The binder covers a mostly helical, largely hydrophobic surface on an ArsR family transcriptional regulator from Actinomycetota. An alanine-rich helix near the target's N-terminus forms one side of the site, while a helix near the C-terminus and its neighbouring loops form the other.

Target sequence: MGHGVDSKDRRAASLDAQSAATVAATLQALATPSRLLMLSRLRQGPCAVGELAEAVGMEQSAVSHQLRLLRNLGLVTGQRTGRSIVYSLYDNHVAQLLDEAVYHIEHLRLGVPDSTTA

Starting design, a 92-residue helical minibinder: GPEDESDFEGRAGLLDLIIRLFREFPPVVEVVAILAEEGDIEAGARFLQAILSAKSAAEQVAILERFADELGFDPESRRLFERVIERLRRRQ

The predicted pose of the binder on its target:
């Protein structure tokens, strides 16, 4: 009960609002099919926007917009290579997260049973 | 590390939390994603904060029921919530 004057870091010991918003946005992003496809392609290796757009069947402008969102969430990073930016997953933690998300999103959908009806 | 007081403050710490949620509490992940996807990141964030801060299974159940009532989840979504509730009750 009485931790009213626990250090100002009580929000850090429990998830603070900004971190919770980042986690929620990350989970929402991983549930979005187009972003999941982009992340899955990047899991295979780095690529530029044009290559990524071709691989996932999207327009380059849409891919660029999604990449900006994914970069802001810390899921991808871009490195300038000549006139292009080459994107990759931010690190191995993102690769692990992607593996979990791909496995569980199809089994976690509300209103859809597990694979017994597929 | 264990001496690292900022496990949830860094980006790596947040990714570790999300990975643990997928592995240990997958239905909570779905609830957060649904709340965030319906156009309200803040609702998803508030649910996540509340559920992670709860100190008992009874408190977790109350939180799930509140958010399910406020958002009007369909009967199938409510069944998934009930499974989450049952799993959380096993924690206390």
């Amino acid at each position: 009960m009485g931790h009213g004057v626990d250090s100002k870091d009580r929000r850090a010991a429990s998830l603070d609002a900004q971190s919770a918003a980042t986690v929620a946005a990350t989970l929402q992003a991983l549930a979005t099919p187009s972003r999941l496809l982009m992340l899955s392609r990047l899991r295979q290796g780095p690529c530029a926007v044009g290559e990524l757009a071709e691989a996932v069947g999207m327009e380059q402008s849409a891919v660029s917009h999604q990449l900006r969102l994914l970069r802001n969430l810390g899921l991808v990073t871009g490195q300038r290579t000549g006139r292009s930016i080459v994107y990759s997953l931010y690190d191995n933690h993102v690769a692990q997260l992607l593996d979990e998300a791909v496995y569980h999103i199809e089994h976690l959908r509300l209103g859809v049973p597990d694979s017994t009806t597929a | 590390g264990p001496e690292d007081e900022s496990d949830f403050e860094g980006r790596a710490g947040l990714l570790d939390l999300i990975i643990r949620l997928f592995r240990e509490f997958p239905p909570v992940v779905e609830v957060v994603a649904i709340l965030a996807e319906e156009g309200d990141i803040e609702a998803g964030a508030r649910f996540l904060q509340a559920i992670l801060s709860a100190k008992s299974a009874a408190e977790q159940v109350a939180i799930l029921e509140r958010f399910a009532d406020e958002l009007g989840f369909d009967p199938e979504s409510r069944r998934l919530f009930e499974r989450v509730i049952e799993r959380l009750r096993r924690r206390q």

All structures and binding outcomes here are computed, and none has been checked by experiment. Each mutant is built on and compared with the baseline, meaning the best design so far.

## Mutant 1: G44Y

With G44Y, predicted affinity decreases sharply. Gly44, on binder helix 3, only grazes target Ala24. The tyrosine presses against target Ala20 and Ala24 and hydrogen-bonds to their backbones, but the binder shifts and its Ile41 loses target Ala21, Ala24 and Ala25. The helices probably sit too close here to admit a ring.

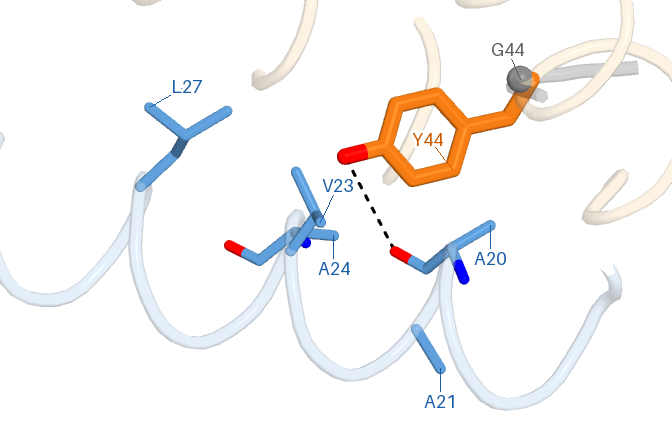
G44Y with the old binder laid onto the new pose, showing the old residue in gray, the new one in orange and target residues, including Ala20, Ala21 and Ala24, in blue. In every panel, a dashed line is a polar contact in that particular model; the text counts only contacts that most of the models share.

## Mutant 2: L14A/I41V/L80T

L14A/I41V/L80T is predicted to diminish binding. Binder Leu14 touches target Ser19, Thr22 and Val23, whereas alanine reaches only Thr22. Binder Val41 gives up target Ala21 and Gln28, and binder Thr80 lets go of target Leu110. Each smaller side chain covers less surface, so the cost may be shared.

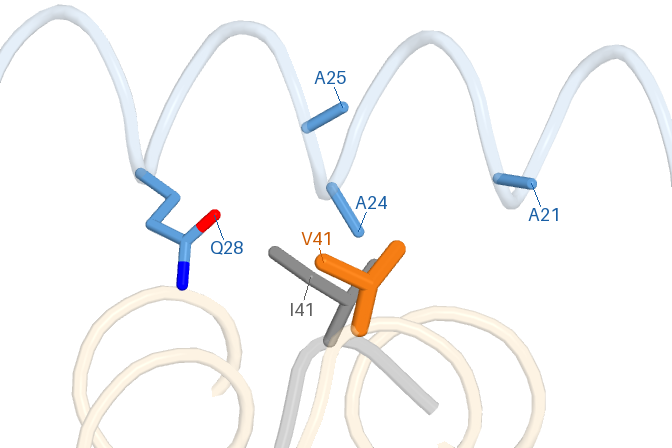
I41V beside target Ala21, Ala24, Ala25 and Gln28.

## Mutant 3: I19V/L48Y/F81L

For I19V/L48Y/F81L, predicted binding is greatly reduced, and the binder cannot be placed reliably. In the baseline, binder Ile19 meets target Gln96 and Leu97, while binder Phe81 has no lasting target contact. Binder Leu48 nestles among target Leu15, Ala20 and Val23, a nonpolar patch that may not accept tyrosine's bulk and hydroxyl.

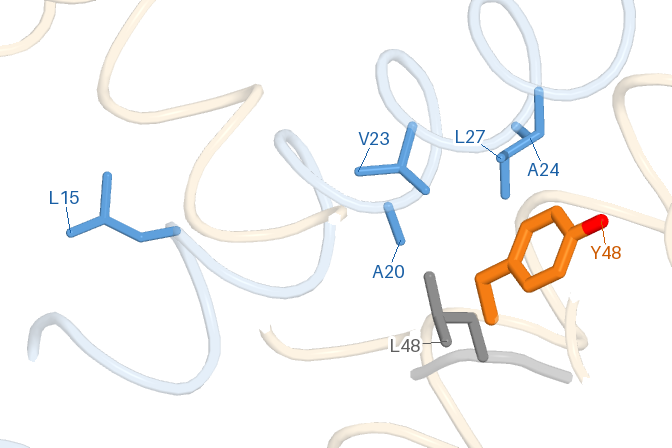
L48Y among target Leu15, Ala20, Val23, Ala24 and Leu27.

## Mutant 4: F22I/E30Q/I41P

F22I/E30Q/I41P leaves predicted binding about unchanged. Binder Ile22 keeps the phenylalanine's partners except target Leu97, binder Gln30 keeps target Leu108 but drops Arg109 and Leu110, and binder Pro41 makes no stable contact. The binder repositions, bringing its Val29 onto target Leu30 and Ala31 and its Leu48 onto target Ala24, which may offset the losses. The starting design remains the baseline.

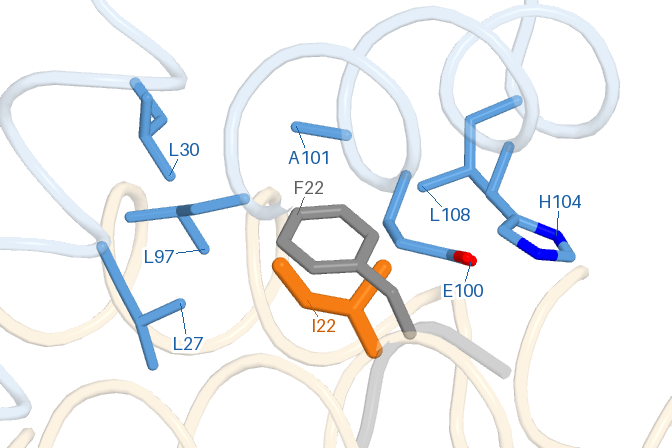
F22I with target Leu27, Leu97, Glu100, Ala101 and His104.

## Mutant 5: A12D/I18M

With A12D/I18M, predicted affinity increases, and both edits carry forward. On binder helix 1, Met18 keeps isoleucine's contacts with target Val23, Thr26 and Leu97 and adds Leu27. Its longer, flexible chain plausibly fills the groove between the target helices better. Binder Asp12 rests against target His93, which alanine only brushed, although it also lies near the like charge of target Asp91. Neither edit is tested alone, so the credit cannot be divided.

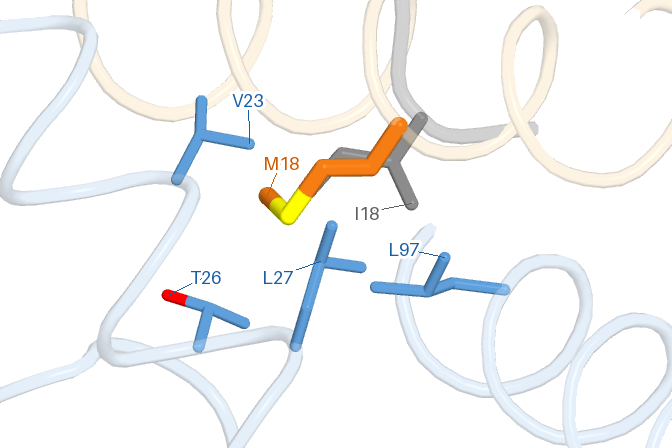
I18M against target Val23, Thr26, Leu27 and Leu97.

## Mutant 6: I41P

I41P alone is predicted to destabilize the complex severely. Binder Ile41 covers target Ala21, Ala24 and Ala25, and with proline these contacts vanish and the binder moves. Yet the same edit is tolerated in mutant 4, where it also loses its contacts. Its cost seems to depend on the surrounding sequence in a way the contacts don't explain.

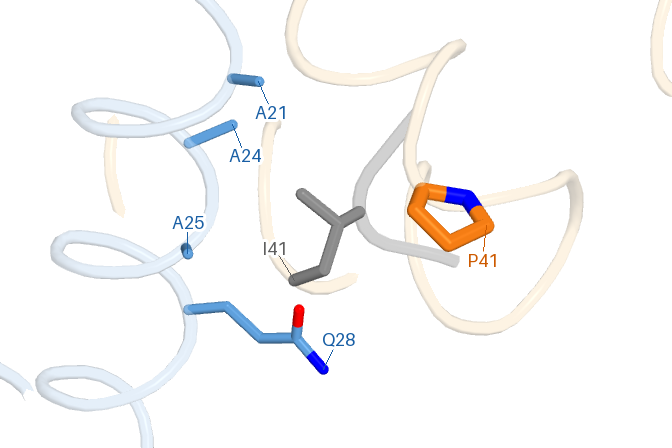
I41P facing target Ala21, Ala24, Ala25 and Gln28.

## Mutant 7: F22I

F22I alone makes little difference to predicted affinity and is not kept. Binder Phe22 spans both target helices, while isoleucine retains target Glu100, Ala101 and His104 but loses Leu27, Leu30 and Leu97. Neighbours may compensate, as binder Pro26 gains target His104 and binder Val29 gains target Ala31 and Ile105.

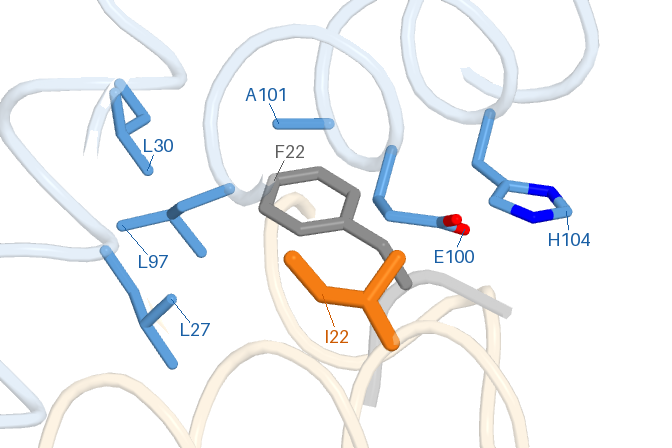
F22I with target Leu27, Leu30, Leu97, Glu100, Ala101 and His104.

## Mutant 8: L14V/I41F

L14V/I41F is predicted to diminish binding greatly, leaving no trustworthy model of the complex. Valine shortens the binder side chain lying over target Ser19, Thr22 and Val23, and it suits a helix less well than leucine. Phenylalanine may be too large for the close approach to target Ala21, Ala24 and Ala25. Either could be responsible.

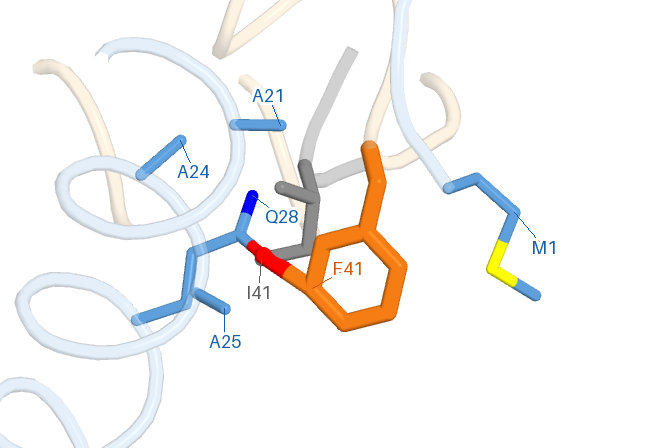
I41F near target Ala21, Ala24, Ala25 and Gln28.

## Mutant 9: R11F/M18K/R83E

After R11F/M18K/R83E, predicted affinity decreases steeply and the binder's placement is uncertain. Replacing binder Arg11 removes its salt bridge to target Asp91, while binder Arg83 has no persistent target contact to lose. Lysine at binder position 18 would bury a charge among target Val23, Leu27 and Leu97, which is probably costly.

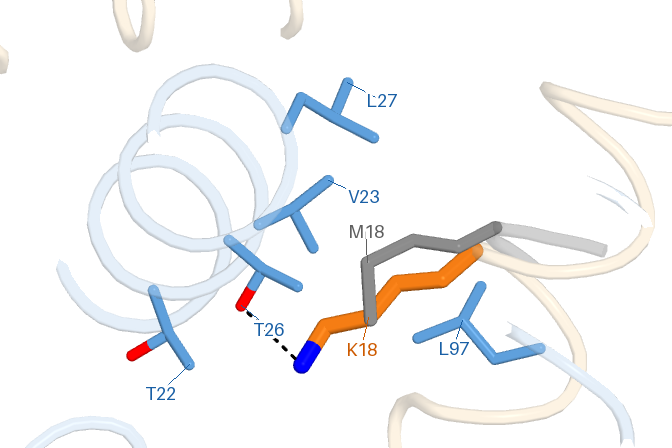
M18K amid target Thr22, Val23, Thr26, Leu27 and Leu97.

## Mutant 10: F8Y/V29Y/Q49I

F8Y/V29Y/Q49I is predicted to destabilize the complex greatly, and no dependable binding mode emerges. Binder Gln49 hydrogen-bonds to the backbone of target Leu15, which an isoleucine side chain cannot do. Tyrosine may also crowd the spot where binder Val29 meets target Leu27. Binder Phe8 has no regular target partner in the baseline.

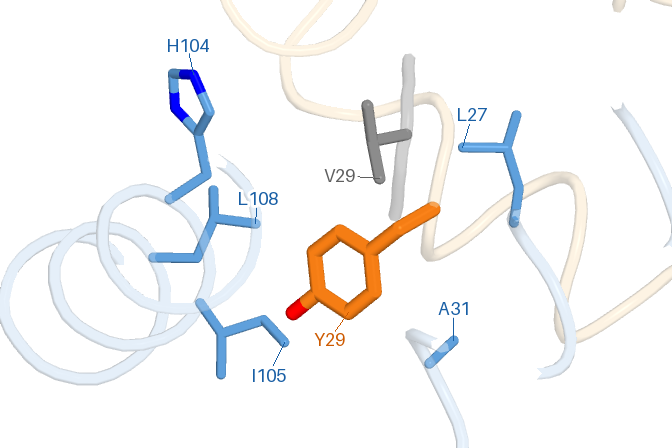
V29Y with target Leu27, Ala31, His104, Ile105 and Leu108.

## Mutant 11: S6G/E30D/A45G

S6G/E30D/A45G is predicted to boost binding, and all three edits enter the baseline. On binder helix 2, Glu30 simply leans on target His104, whereas the shorter Asp30 hydrogen-bonds to it. Binder Gly45 only skims target Ala20 and Ala21, where alanine made firmer contact, and binder loop position 6 stays off the interface. The hydrogen bond is a plausible source of the gain, but no mutant isolates it.

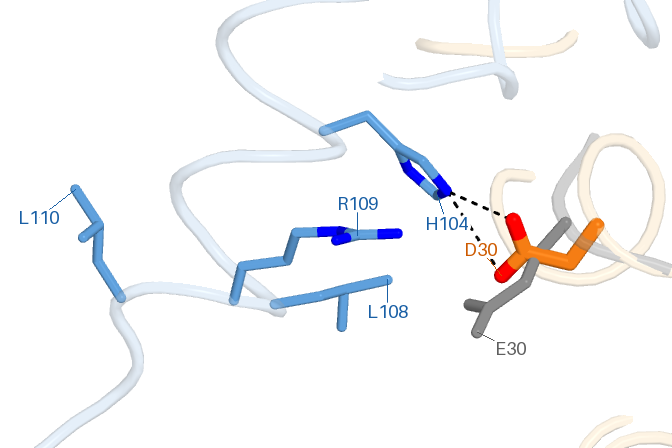
E30D near target His104, Leu108, Arg109 and Leu110.

## Mutant 12: L14Y/P26Q

With L14Y/P26Q, predicted binding is strongly reduced. Binder Tyr14 holds target Thr22 and Val23 but loses Ser19, and the binder shifts. Binder Gln26, like the proline, only brushes target His104. These modest changes hardly explain so large a drop, though the ring's bulk or a loosened loop might contribute.

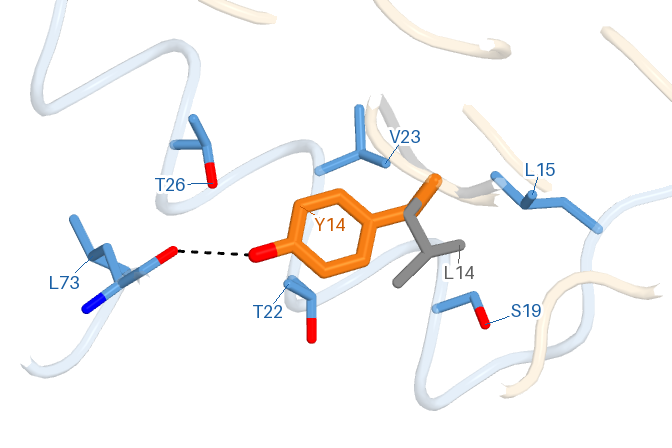
L14Y beside target Ser19, Thr22 and Val23.

## Mutant 13: R11E/L15M

R11E/L15M brings a large decrease in predicted affinity. Binder Arg11 lies against target Tyr90, whereas glutamate finds no partner and may be repelled by target Asp91. Binder Met15 keeps target His93 but trades Val94 for Leu97. The binder also moves, and hydrogen bonds break between its Asp16 and target His93 and between its Asp30 and target His104.

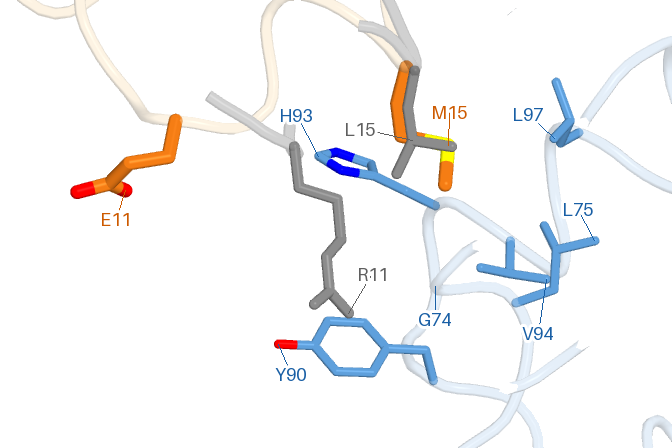
L15M and R11E with target Tyr90, His93, Val94 and Leu97.

## Mutant 14: M18N/I19T/L48F

For M18N/I19T/L48F, predicted binding is much reduced, with no reliable structure to inspect. Binder Met18 and Ile19 both touch target Leu97, and smaller polar residues would probably cover this greasy area poorly. Phenylalanine also adds bulk where binder Leu48 meets target Leu15 and Val23.

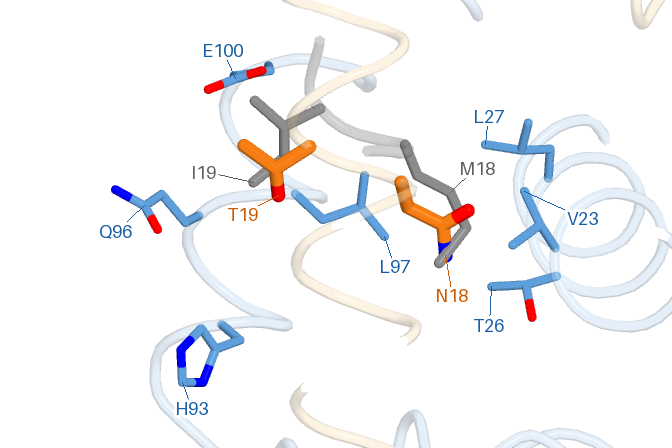
M18N and I19T against target Val23, Thr26, Leu27, Gln96 and Leu97.

## Mutant 15: L14F/F22W/R23E

L14F/F22W/R23E is predicted to diminish binding severely, and the docking becomes uncertain. Binder Arg23 forms a salt bridge with target Glu100, so glutamate would turn attraction into repulsion. The larger aromatics at binder positions 14 and 22 may also overfill their sites.

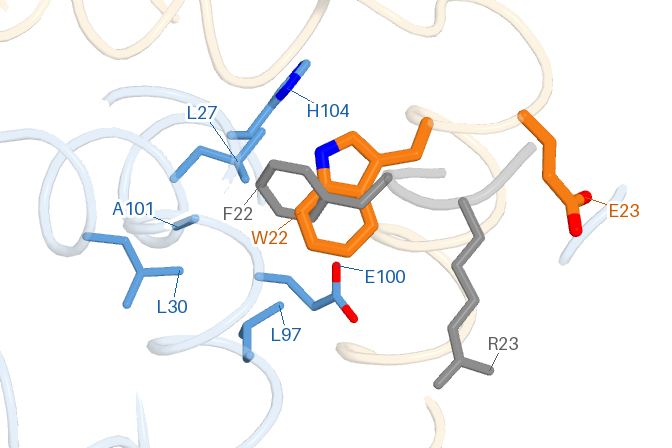
F22W and R23E near target Leu27, Leu97, Glu100 and His104.

## Mutant 16: R11I/D16Y/I19E

With R11I/D16Y/I19E, predicted affinity decreases drastically, and no convincing arrangement is found. In the baseline, binder Arg11 touches target Tyr90 and binder Asp16 hydrogen-bonds to target His93. The edits put both interactions at risk, and I19E would set a charge against target Leu97.

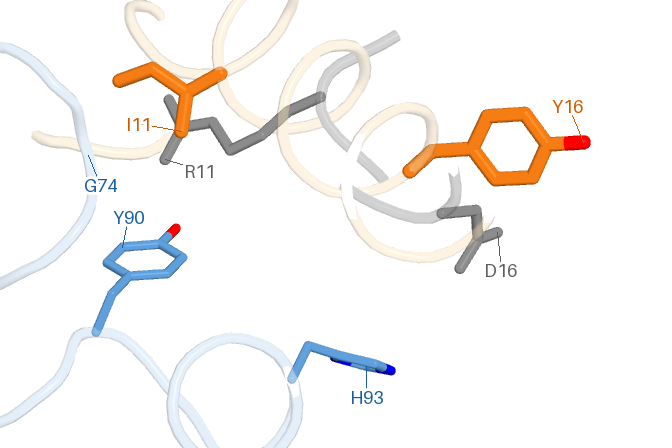
R11I and D16Y with target Gly74, Tyr90 and His93.

## Mutant 17: L14E

L14E is predicted to stabilize the complex and joins the baseline. Binder Glu14 preserves leucine's contacts with target Ser19, Thr22 and Val23 and adds a hydrogen bond to Ser19. A nonpolar stem with a polar tip appears to suit this partly polar edge of the site.

The binder also resettles, which may supply part of the gain. Its Pro26 forms a backbone-to-backbone hydrogen bond with target Glu106, and its Phe22 exchanges target Leu30 and His104 for Ile105.

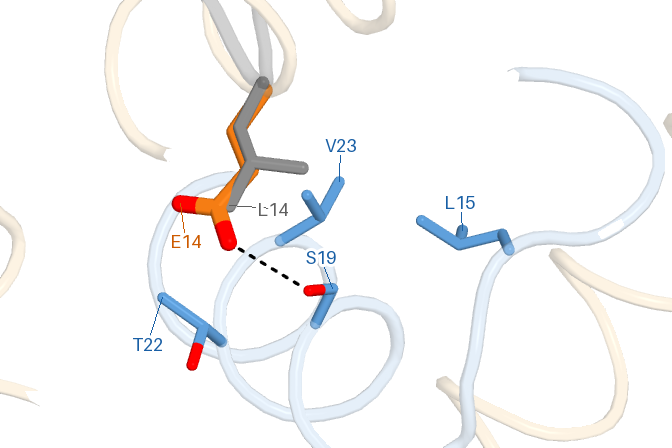
L14E beside target Leu15, Ser19, Thr22 and Val23.

## Mutant 18: L48I

After L48I, predicted binding is essentially unchanged, so leucine stays. Both side chains reach from binder helix 3 to target Val23, Ala24 and Leu27, suggesting that this patch accepts either branching pattern at the same size.

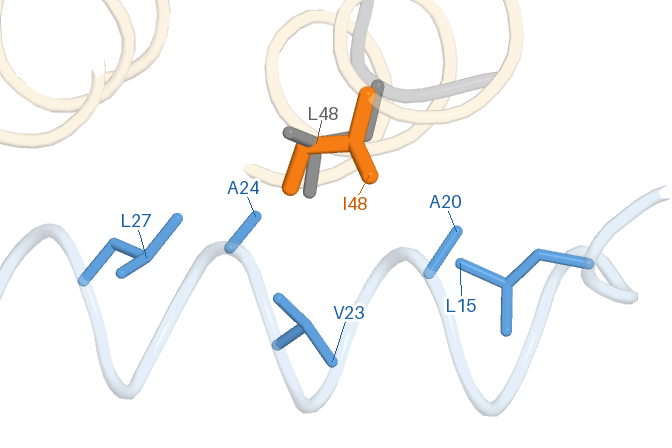
L48I with target Val23, Ala24 and Leu27.

## Mutant 19: M18H/P26K/R83V

M18H/P26K/R83V is predicted to destabilize the complex badly, leaving the binder's position unresolved. Histidine would put a rigid, polar ring in the groove that binder Met18 fills. P26K may loosen the binder loop bonded to target Glu106, and valine's side chain cannot replace the hydrogen bond from binder Arg83 to the backbone of target Leu108.

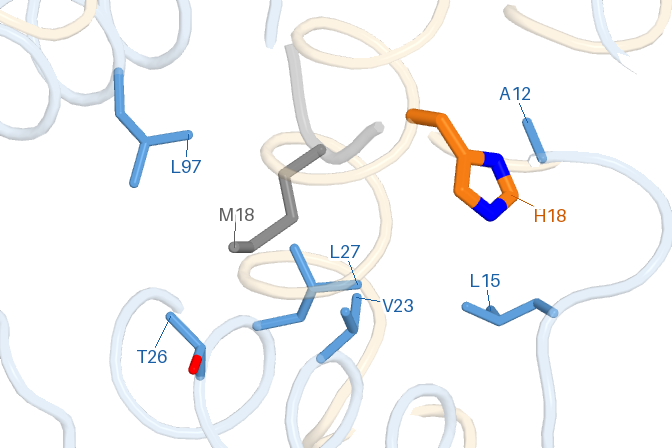
M18H, with the mutant laid onto the earlier design's pose, among target Val23, Thr26, Leu27 and Leu97.

## The overall best design

Mutant 17 is the best design, carrying S6G/A12D/L14E/I18M/E30D/A45G. Its predicted binding is greatly improved over the start, and its interface is modelled with confidence.

Final sequence: GPEDEGDFEGRDGELDLMIRLFREFPPVVDVVAILAEEGDIEAGGRFLQAILSAKSAAEQVAILERFADELGFDPESRRLFERVIERLRRRQ

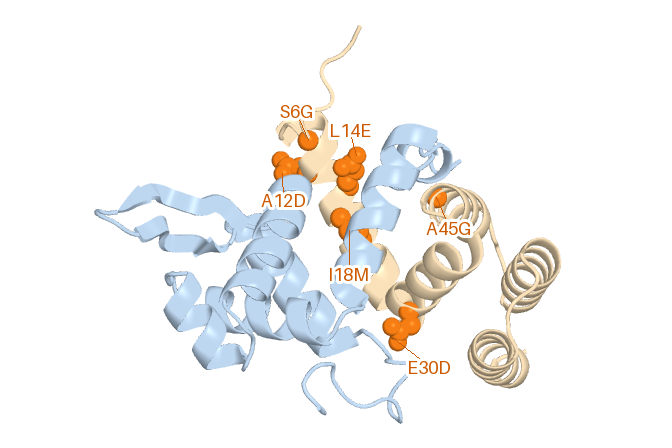
The whole final complex, with the target pale blue, the binder pale orange and side chains that differ from the start as orange spheres.

## What this target wants from a binder

The predictions favor a hydrophobic centre, with binder Leu15, Met18, Ile19 and Phe22 covering the groove around target Val23, Leu27 and Leu97. Binder Val29, Ile41 and Leu48 extend that cover along the target's alanine-rich helix. Isoleucine is tolerated at binder positions 22 and 48, while position 44 appears to need a small residue.

Around the rim, they favor matched polar groups: binder Glu14 with target Ser19, binder Asp12 and Asp16 with target His93, and binder Arg23 with target Glu100. Binder Arg11, Asp30, Gln49 and Arg83 hydrogen-bond to the target backbone. Among the retained edits, only L14E shows its predicted benefit in isolation.

The predictions argue against tyrosine at binder position 44 and mark proline at 41 as risky. More tentatively, since these edits come in groups, they disfavor polar or charged residues at binder positions 18 and 19, aromatic rings at 14, 29, 41 and 48, and charge reversal at 11 or 23.